A minibinder on a Lar family restriction alleviation protein

The surface that the binder covers is made of strands, loops and a short stretch of helix, and it mixes aromatic and aliphatic side chains with charged ones. It belongs to a Lar family restriction alleviation protein from Maricaulaceae, and the sequence used may be a single domain of that protein.

Target sequence: MTIEEFKYMLPCPICGGQFQCGPHRYEGHTLDVYRVHVCGGCELGNHDGWGREHEAKLIALCERNGESIPERLPNGLLPFNPPRRRG

Starting minibinder, 94 residues: DKIIRVGFVVFTIKTKDGKIFEIVVELVYDEDDDKEFSRALTLELFTEPMLENLGVEFSFDEKNAIFTINVDSNEMGEFIIQVIKDFVKDNLLQ

Folding the sequences together gives this model.
Amino acid sequence: MTIEEFKYMLPCPICGGQFQCGPHRYEGHTLDVYRVHVCGGCELGNHDGWGREHEAKLIALCERNGESIPERLPNGLLPFNPPRRRG
Amino acid sequence: DKIIRVGFVVFTIKTKDGKIFEIVVELVYDEDDDKEFSRALTLELFTEPMLENLGVEFSFDEKNAIFTINVDSNEMGEFIIQVIKDFVKDNLLQ
């Protein structure tokens, strides 16, 4: 099997949609605090803050990861990809 | 705590005939960047489900950032190397 024959699809951990993660096409974005890799659709739809339908899942991820829940944006939504606190 | 702090992720791939492939993926490409944690996390989040999808036995030493991967053939070992290199080229060097 060659790399060109290997198409690897992942389910998005937030929305459940399938997205391609190889070969040569790697979709999505890694979120440091939430410790997940989300699909391009989640990035496009939520980059100004996560839709409230996703909050419970994101809060659960923070708790599982031992992270504090991030400070909400001025619009009241959880930030898409908040920076990890150092130290 | 799953934070990776070593600046590298190591992939050690062992075949049944005793051949060993090793890839060291650097996480810091610029003195001024601060993306090492994100890069390590991206590799972990990519590699674990990729190996599970292939049905390949592996372990991950989170403390030292070492994947140990056991394959049935040299061909599978070389394939995994190419997948990792492709991922790094397209996702981590940007």

The binder's first helix runs from the target's Asp32, Arg35 and Arg84, past Thr30, Val36 and His37, to Tyr8, Leu10 and Phe6. Its second helix covers the target's Ile3, Phe6, His24 and Tyr26. All structures and changes in binding described here come from computation, not measurement. Each step edits the template, the best design so far, and is compared with it. Edited residues are always the binder's.

The first step changes phenylalanine 87 to arginine, in the second helix, where the ring rests on the target's Tyr26. The predicted effect is strongly negative. No reliable complex emerges, probably because a flexible, charged side chain is a poor substitute for one ring lying against another.

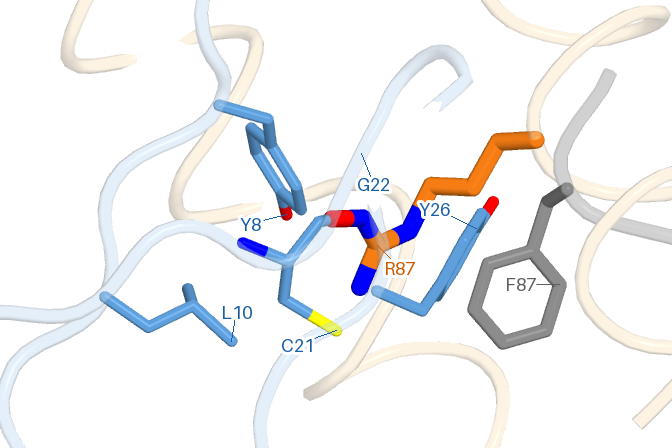
Phenylalanine 87 to arginine near the target's Tyr26 and Gly22, with the old side chain gray, the new one orange and target residues blue. The close-ups each come from a single predicted structure, whose polar contacts are dashed; the text follows the consensus of the predictions, so the two can differ.

Two edits to the first helix follow, arginine 39 to lysine and asparagine 53 to leucine. Arg39 has no lasting contact, while Asn53 lies against the target's Tyr8. The predicted effect is positive, and this variant becomes the template. Lys39 stays clear of the target and Leu53 remains on Tyr8. Elsewhere the binder's Glu31 gains a backbone hydrogen bond and Asp34 a salt bridge, both with the target's Arg84, while the binder's Asp86 lets go of Ile3 and His24. Leucine may suit an aromatic neighbour better than an amide does, but neither edit is tested alone.

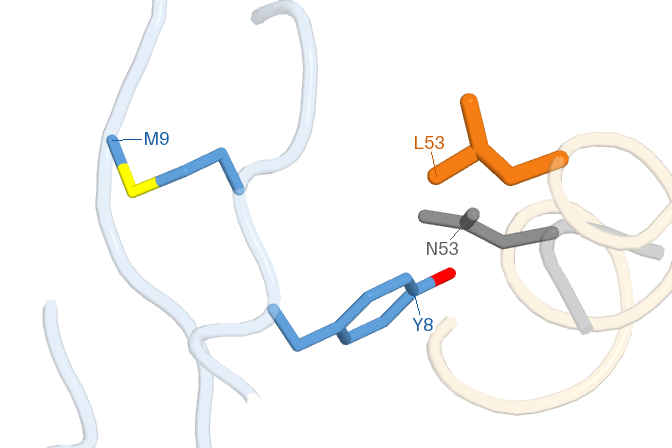
Asparagine 53 to leucine beside the target's Tyr8 and Met9.

Next comes phenylalanine 37 to leucine, where the first helix presses against the target's Asp32, Arg35 and Arg84. Here the predicted effect is large and negative, and the binder's placement becomes uncertain. Aromatic faces pair well with arginine side chains, so greasiness alone may not be enough at this site.

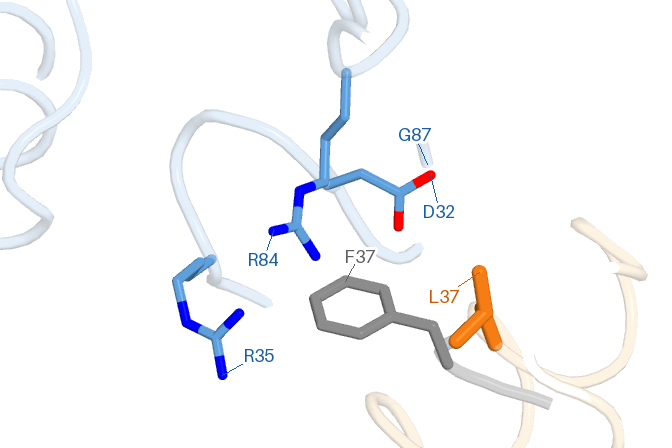
Phenylalanine 37 to leucine among the target's Asp32, Arg35 and Arg84.

Further along that helix, a step combines leucine 45 to phenylalanine with proline 49 to leucine. Leu45 touches the target's Val36 and His37, and Pro49 its Tyr8 and Leu10. The pair has a strongly negative predicted effect, with no dependable binding geometry. Both replacements are bulkier, and either could crowd the target's strands.

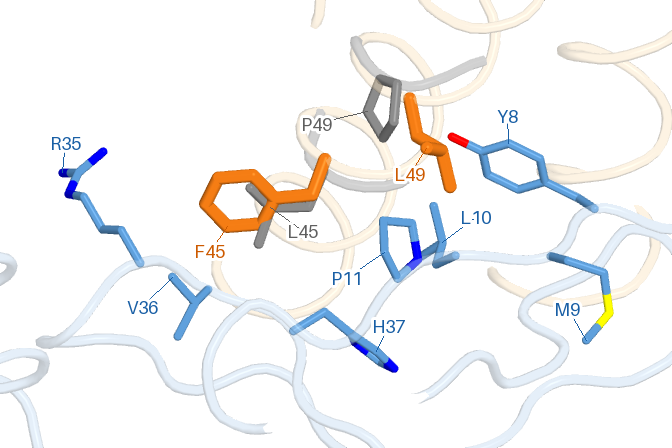
Leucine 45 to phenylalanine and proline 49 to leucine, laid onto the template's pose near the target's Val36, His37, Tyr8 and Leu10.

The edit threonine 42 to leucine concerns a first-helix residue that meets the target's Tyr26 and hydrogen-bonds to its Thr30. Its predicted effect is sharply negative, and the complex is no longer well defined. Leucine is larger and has no hydroxyl, so it probably both fits poorly and leaves a polar partner unsatisfied.

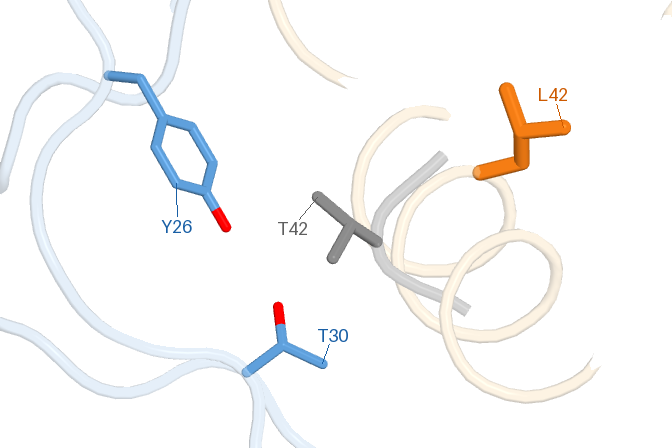
Threonine 42 to leucine, laid onto the template's pose beside the target's Tyr26 and Thr30.

Aspartate 33 to glycine is then paired with phenylalanine 46 to valine. Asp33, in a loop, only grazes the target's Arg84; Phe46, in the first helix, lies on the target's Tyr8 and shares a backbone hydrogen bond with it. The predicted effect is negative by a wide margin. Gly33 still grazes Arg84, while Val46 leaves Tyr8 for the target's Cys21 and His37. The binder's Glu31, Phe37 and Met50 also lose contacts with Arg84, Arg35 and Phe6, respectively. Valine may fill the site too poorly, or glycine may loosen the loop.

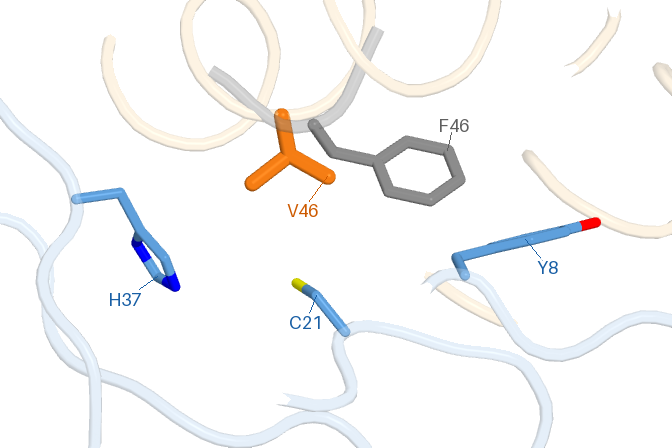
Phenylalanine 46 to valine near the target's Tyr8, Cys21 and His37.

Another step changes phenylalanine 87 to tryptophan, at the contact with the target's Tyr26. The predicted effect is strongly negative, and no credible arrangement is found. Taken with the arginine variant, this suggests that the site selects for size and shape as well as aromatic character.

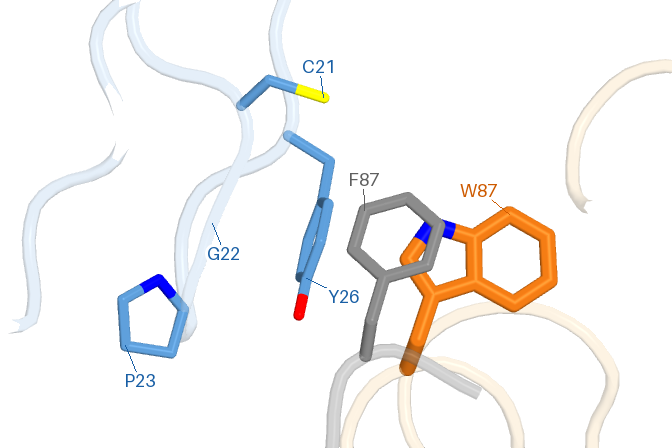
Phenylalanine 87 to tryptophan near the target's Pro23 and Tyr26.

Phenylalanine 37 to leucine returns, now with leucine 41 to isoleucine. The original residues, a helical turn apart, share the target's Asp32 and Arg35, with Phe37 also reaching Arg84 and Leu41 reaching Thr30. A large negative effect is predicted, without a settled complex. The edit at 37 does this by itself, so little is learned about isoleucine.

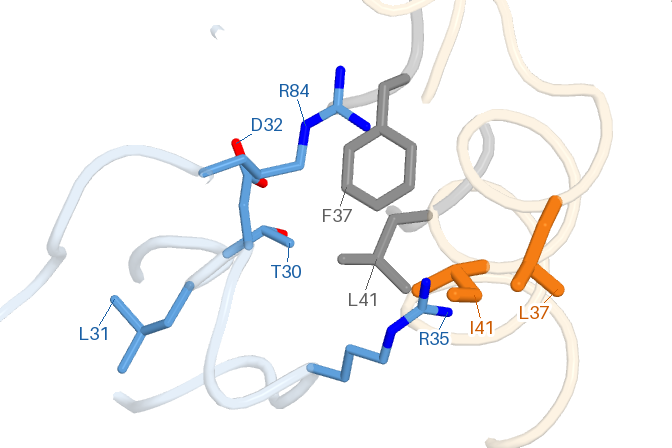
Phenylalanine 37 to leucine and leucine 41 to isoleucine, laid onto the template's pose near the target's Thr30, Asp32, Arg35 and Arg84.

Methionine 50 to lysine and phenylalanine 79 to valine involve both helices. Met50 covers the target's Phe6 and Tyr8, with a backbone hydrogen bond to the latter, and Phe79 touches its Met1 and Phe6. Together they have a strongly negative predicted effect, and the binder finds no clear position. Placing a charge against aromatic rings is a plausible cause, though the smaller side chain at 79 arrives with it.

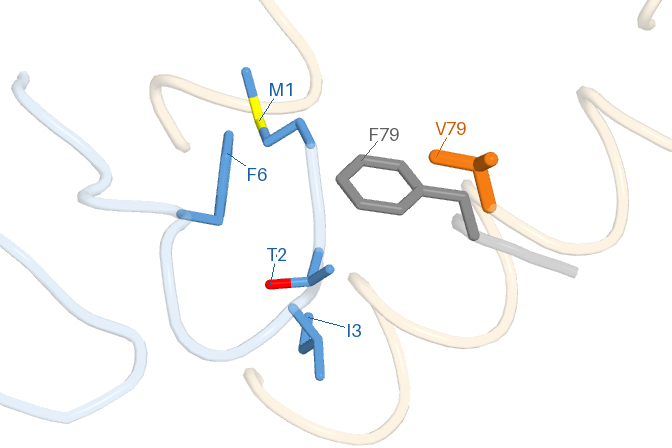
Phenylalanine 79 to valine, laid onto the template's pose near the target's Met1, Ile3 and Phe6.

The following step makes phenylalanine 37 to arginine and leucine 41 to phenylalanine, both at the patch around the target's Asp32 and Arg35. The predicted effect is heavily negative, leaving no trustworthy contacts to inspect. Arg37 would face the like charges of the target's Arg35 and Arg84, and a ring at 41 evidently does not compensate.

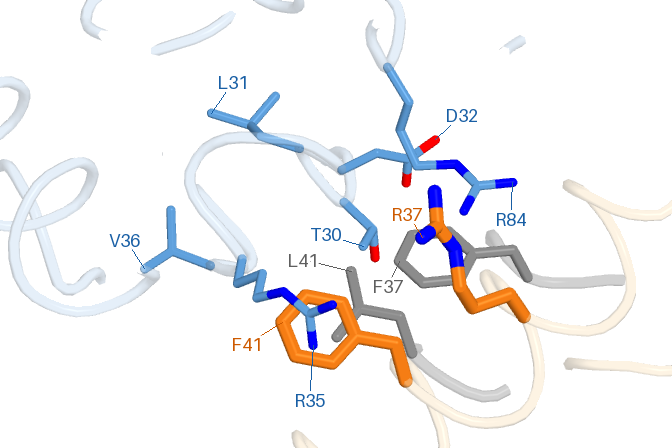
Phenylalanine 37 to arginine and leucine 41 to phenylalanine, laid onto the template's pose near the target's Thr30, Asp32, Arg35 and Arg84.

Leucine 41 to tyrosine is tried with valine 83 to tyrosine. Leu41 meets the target's Thr30, Asp32 and Arg35, and Val83, in the second helix, its Ile3 and Phe6. The predicted effect is large and negative, and the docking is unresolved. Either site may lack room for a phenol ring.

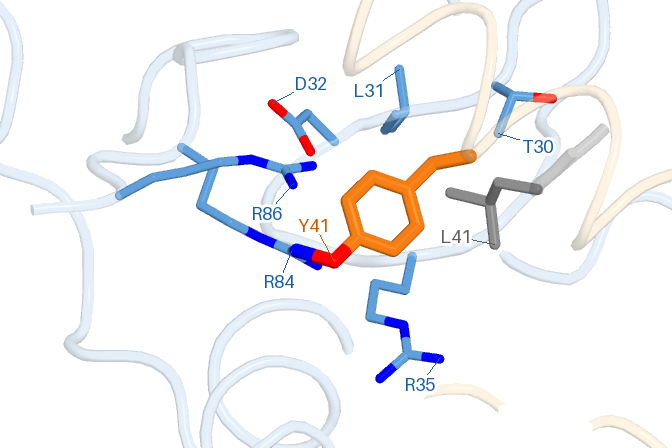
Leucine 41 to tyrosine near the target's Thr30, Asp32 and Arg35.

Aspartate 34 to proline alters the first-helix residue that forms the salt bridge with the target's Arg84. The predicted effect is negative, though less severe than the preceding losses. Pro34 holds no contact, while the binder's Asp90 gains a hydrogen bond to the target's Tyr26. The missing charge pair is the likely cost, although proline also constrains the backbone.

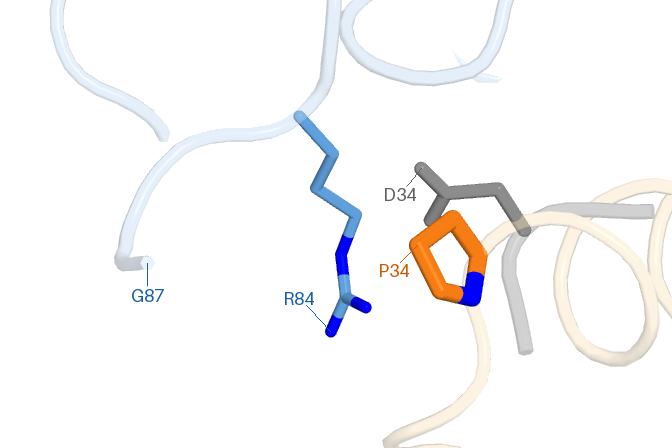
Aspartate 34 to proline near the target's Arg84.

One step joins phenylalanine 37 to asparagine with phenylalanine 46 to methionine. The former ring sits on the target's Asp32, Arg35 and Arg84, the latter on its Tyr8. The predicted effect proves strongly negative. Asn37 merely brushes the target's Arg86, and Met46 touches its Cys21. The binder's Glu31 and Asp34 both release Arg84, and new contacts, including a salt bridge from the binder's Glu44 to Arg35, do not offset the losses. The ring at 37 may help hold Arg84 in place, though the edits cannot be separated.

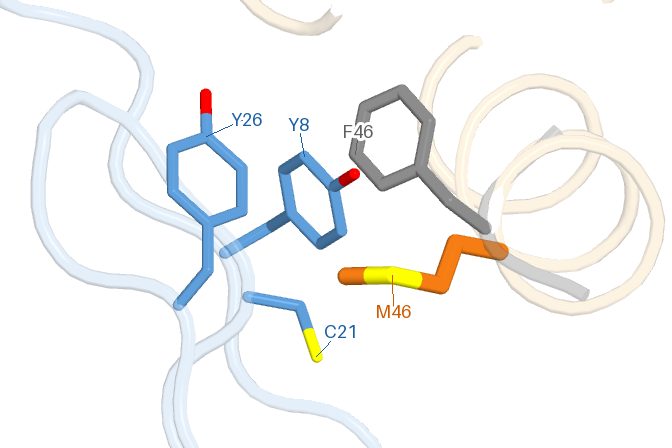
Phenylalanine 46 to methionine near the target's Tyr8, Cys21 and Tyr26.

Proline 49 to asparagine accompanies phenylalanine 79 to valine. Pro49 rests on the target's Tyr8 and Leu10, and Phe79 on its Met1 and Phe6. The predicted effect is about neutral, and the template is unchanged. Asn49 keeps Leu10, Val79 just reaches Met1, and the binder's Phe46 shifts from Tyr8 to the target's Gly22 and Pro23. Both positions seem to have some latitude, which points toward Lys50 as the trouble in the earlier pairing with Val79.

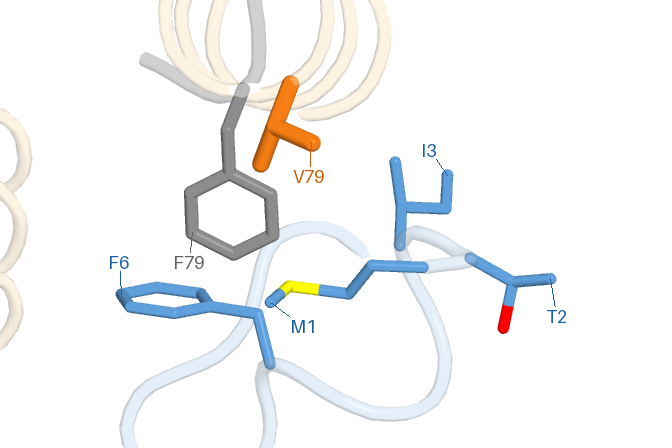
Phenylalanine 79 to valine near the target's Met1, Ile3 and Phe6.

Lysine 2 to leucine falls in the binder's first strand, with no regular contact to the target. The predicted effect is positive, and the edit passes into the template. Leu2 also stays off the target, so contacts do not explain the gain; an influence on the binder's own fold is possible.

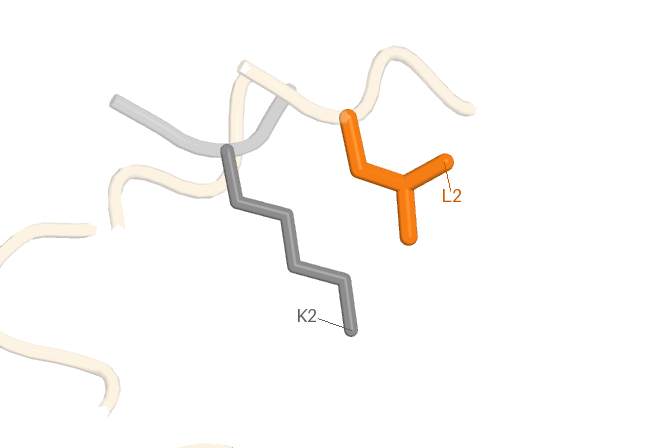
Lysine 2 to leucine, with no target residue close enough to draw.

Leucine 41 to arginine is combined with proline 49 to histidine. Leu41 lies against the target's Thr30, Asp32 and Arg35, and Pro49 now only against its Leu10. The predicted effect is strongly negative, with no convincing complex. Arg41 could be repelled by Arg35, or histidine could be too large where asparagine fits.

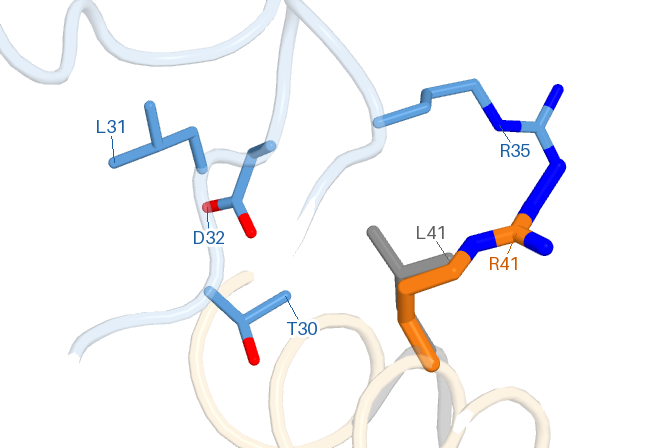
Leucine 41 to arginine near the target's Thr30, Asp32 and Arg35.

Aspartate 1 to asparagine removes a charge from the binder's first residue, which has no persistent target contact. A large negative predicted effect follows, and the binder's placement becomes unreliable. Nothing at the interface accounts for it.

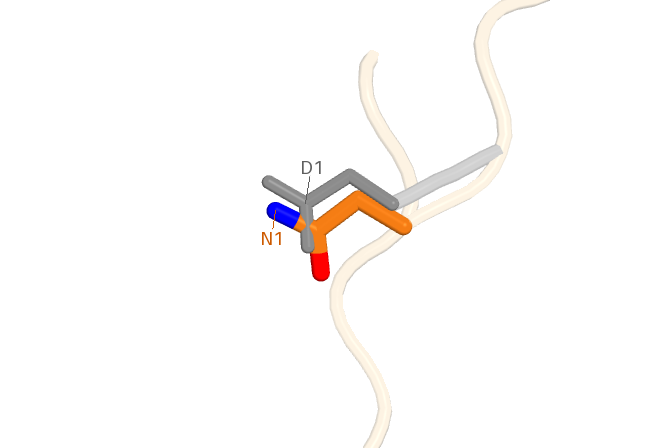
Aspartate 1 to asparagine, laid onto the template's pose, with no target residue close enough to draw.

Phenylalanine 37 to lysine comes next, with phenylalanine 46 to methionine. Phe37 touches the target's Asp32, Arg35 and Arg84, and Phe46 now its Tyr8 and Cys21. The predicted effect is steeply negative. Lys37 scarcely reaches Arg84, Met46 lies on the target's Cys21 and His37, and the binder's Glu31 and Asp34 again lose Arg84. The resemblance to the asparagine variant fits a need for the ring at 37, but both variants also carry Met46.

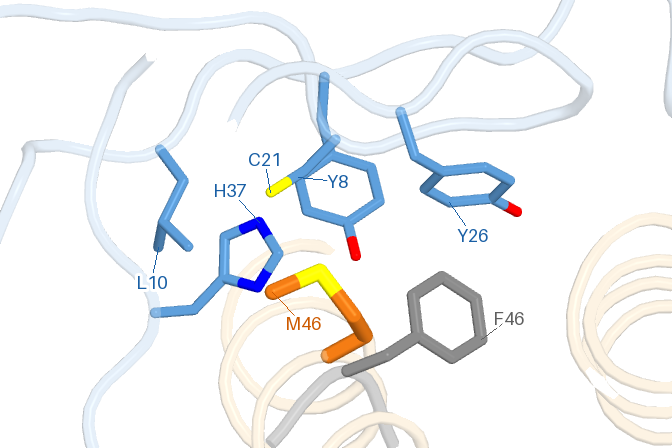
Phenylalanine 46 to methionine near the target's Tyr8, Cys21 and His37.

Glutamate 48 to isoleucine, in the first helix, is paired with lysine 85 to glutamate, in the second. Neither original residue holds a contact with the target. For this pair the predicted effect is positive, and both edits enter the template. The new residues do not engage the target either, but the binder's Phe46 moves from Tyr8 to the target's Gly22, Pro23 and Tyr26, while its Asp90 and Asn91 come off Tyr26. Any benefit seems indirect and cannot be assigned to one edit.

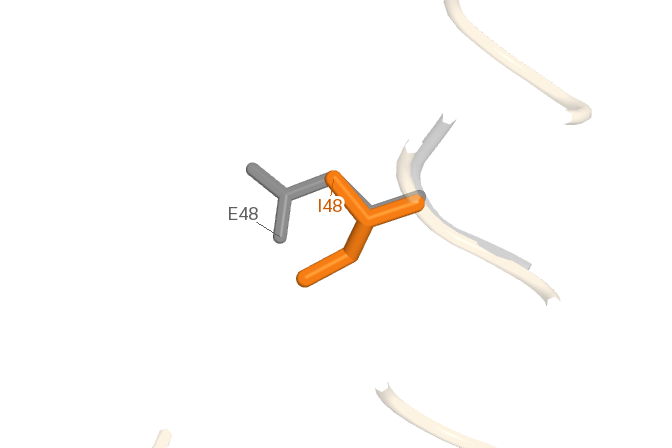
Glutamate 48 to isoleucine, with no target residue close enough to draw.

This template is the best design overall, with a confidently modelled interface and far better predicted binding than the start. It carries Leu2, Lys39, Ile48, Leu53 and Glu85, of which only Leu53 touches the target.

Final sequence: DLIIRVGFVVFTIKTKDGKIFEIVVELVYDEDDDKEFSKALTLELFTIPMLELLGVEFSFDEKNAIFTINVDSNEMGEFIIQVIEDFVKDNLLQ

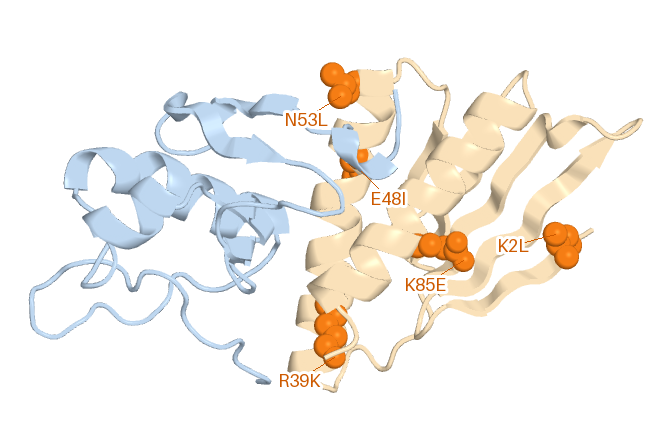
The final complex, with the target pale blue, the binder pale orange and the side chains that differ from the start as orange spheres.

The predictions favor a binder that keeps phenylalanine at 37 against the target's Asp32, Arg35 and Arg84, with aspartate at 34 pairing with Arg84. They favor a small hydrogen-bonding side chain at 42 for the target's Thr30, and phenylalanine at 87, rather than arginine or tryptophan, on its Pro23 and Tyr26. These preferences rest on single edits.

Paired edits give less certain support for leucine at 41 and 45 along the target's strands, phenylalanine at 46, and the nonpolar Met50, Leu53 and Val83 around the target's Phe6. Positions 49 and 79 accept asparagine and valine together. The predictions disfavor added bulk at 41, 42, 45, 49 and 83, and positive charge facing the target's arginines or its aromatic patch. Residues away from the interface matter too, with Asp1 and Leu2 favored for reasons the contacts do not reveal.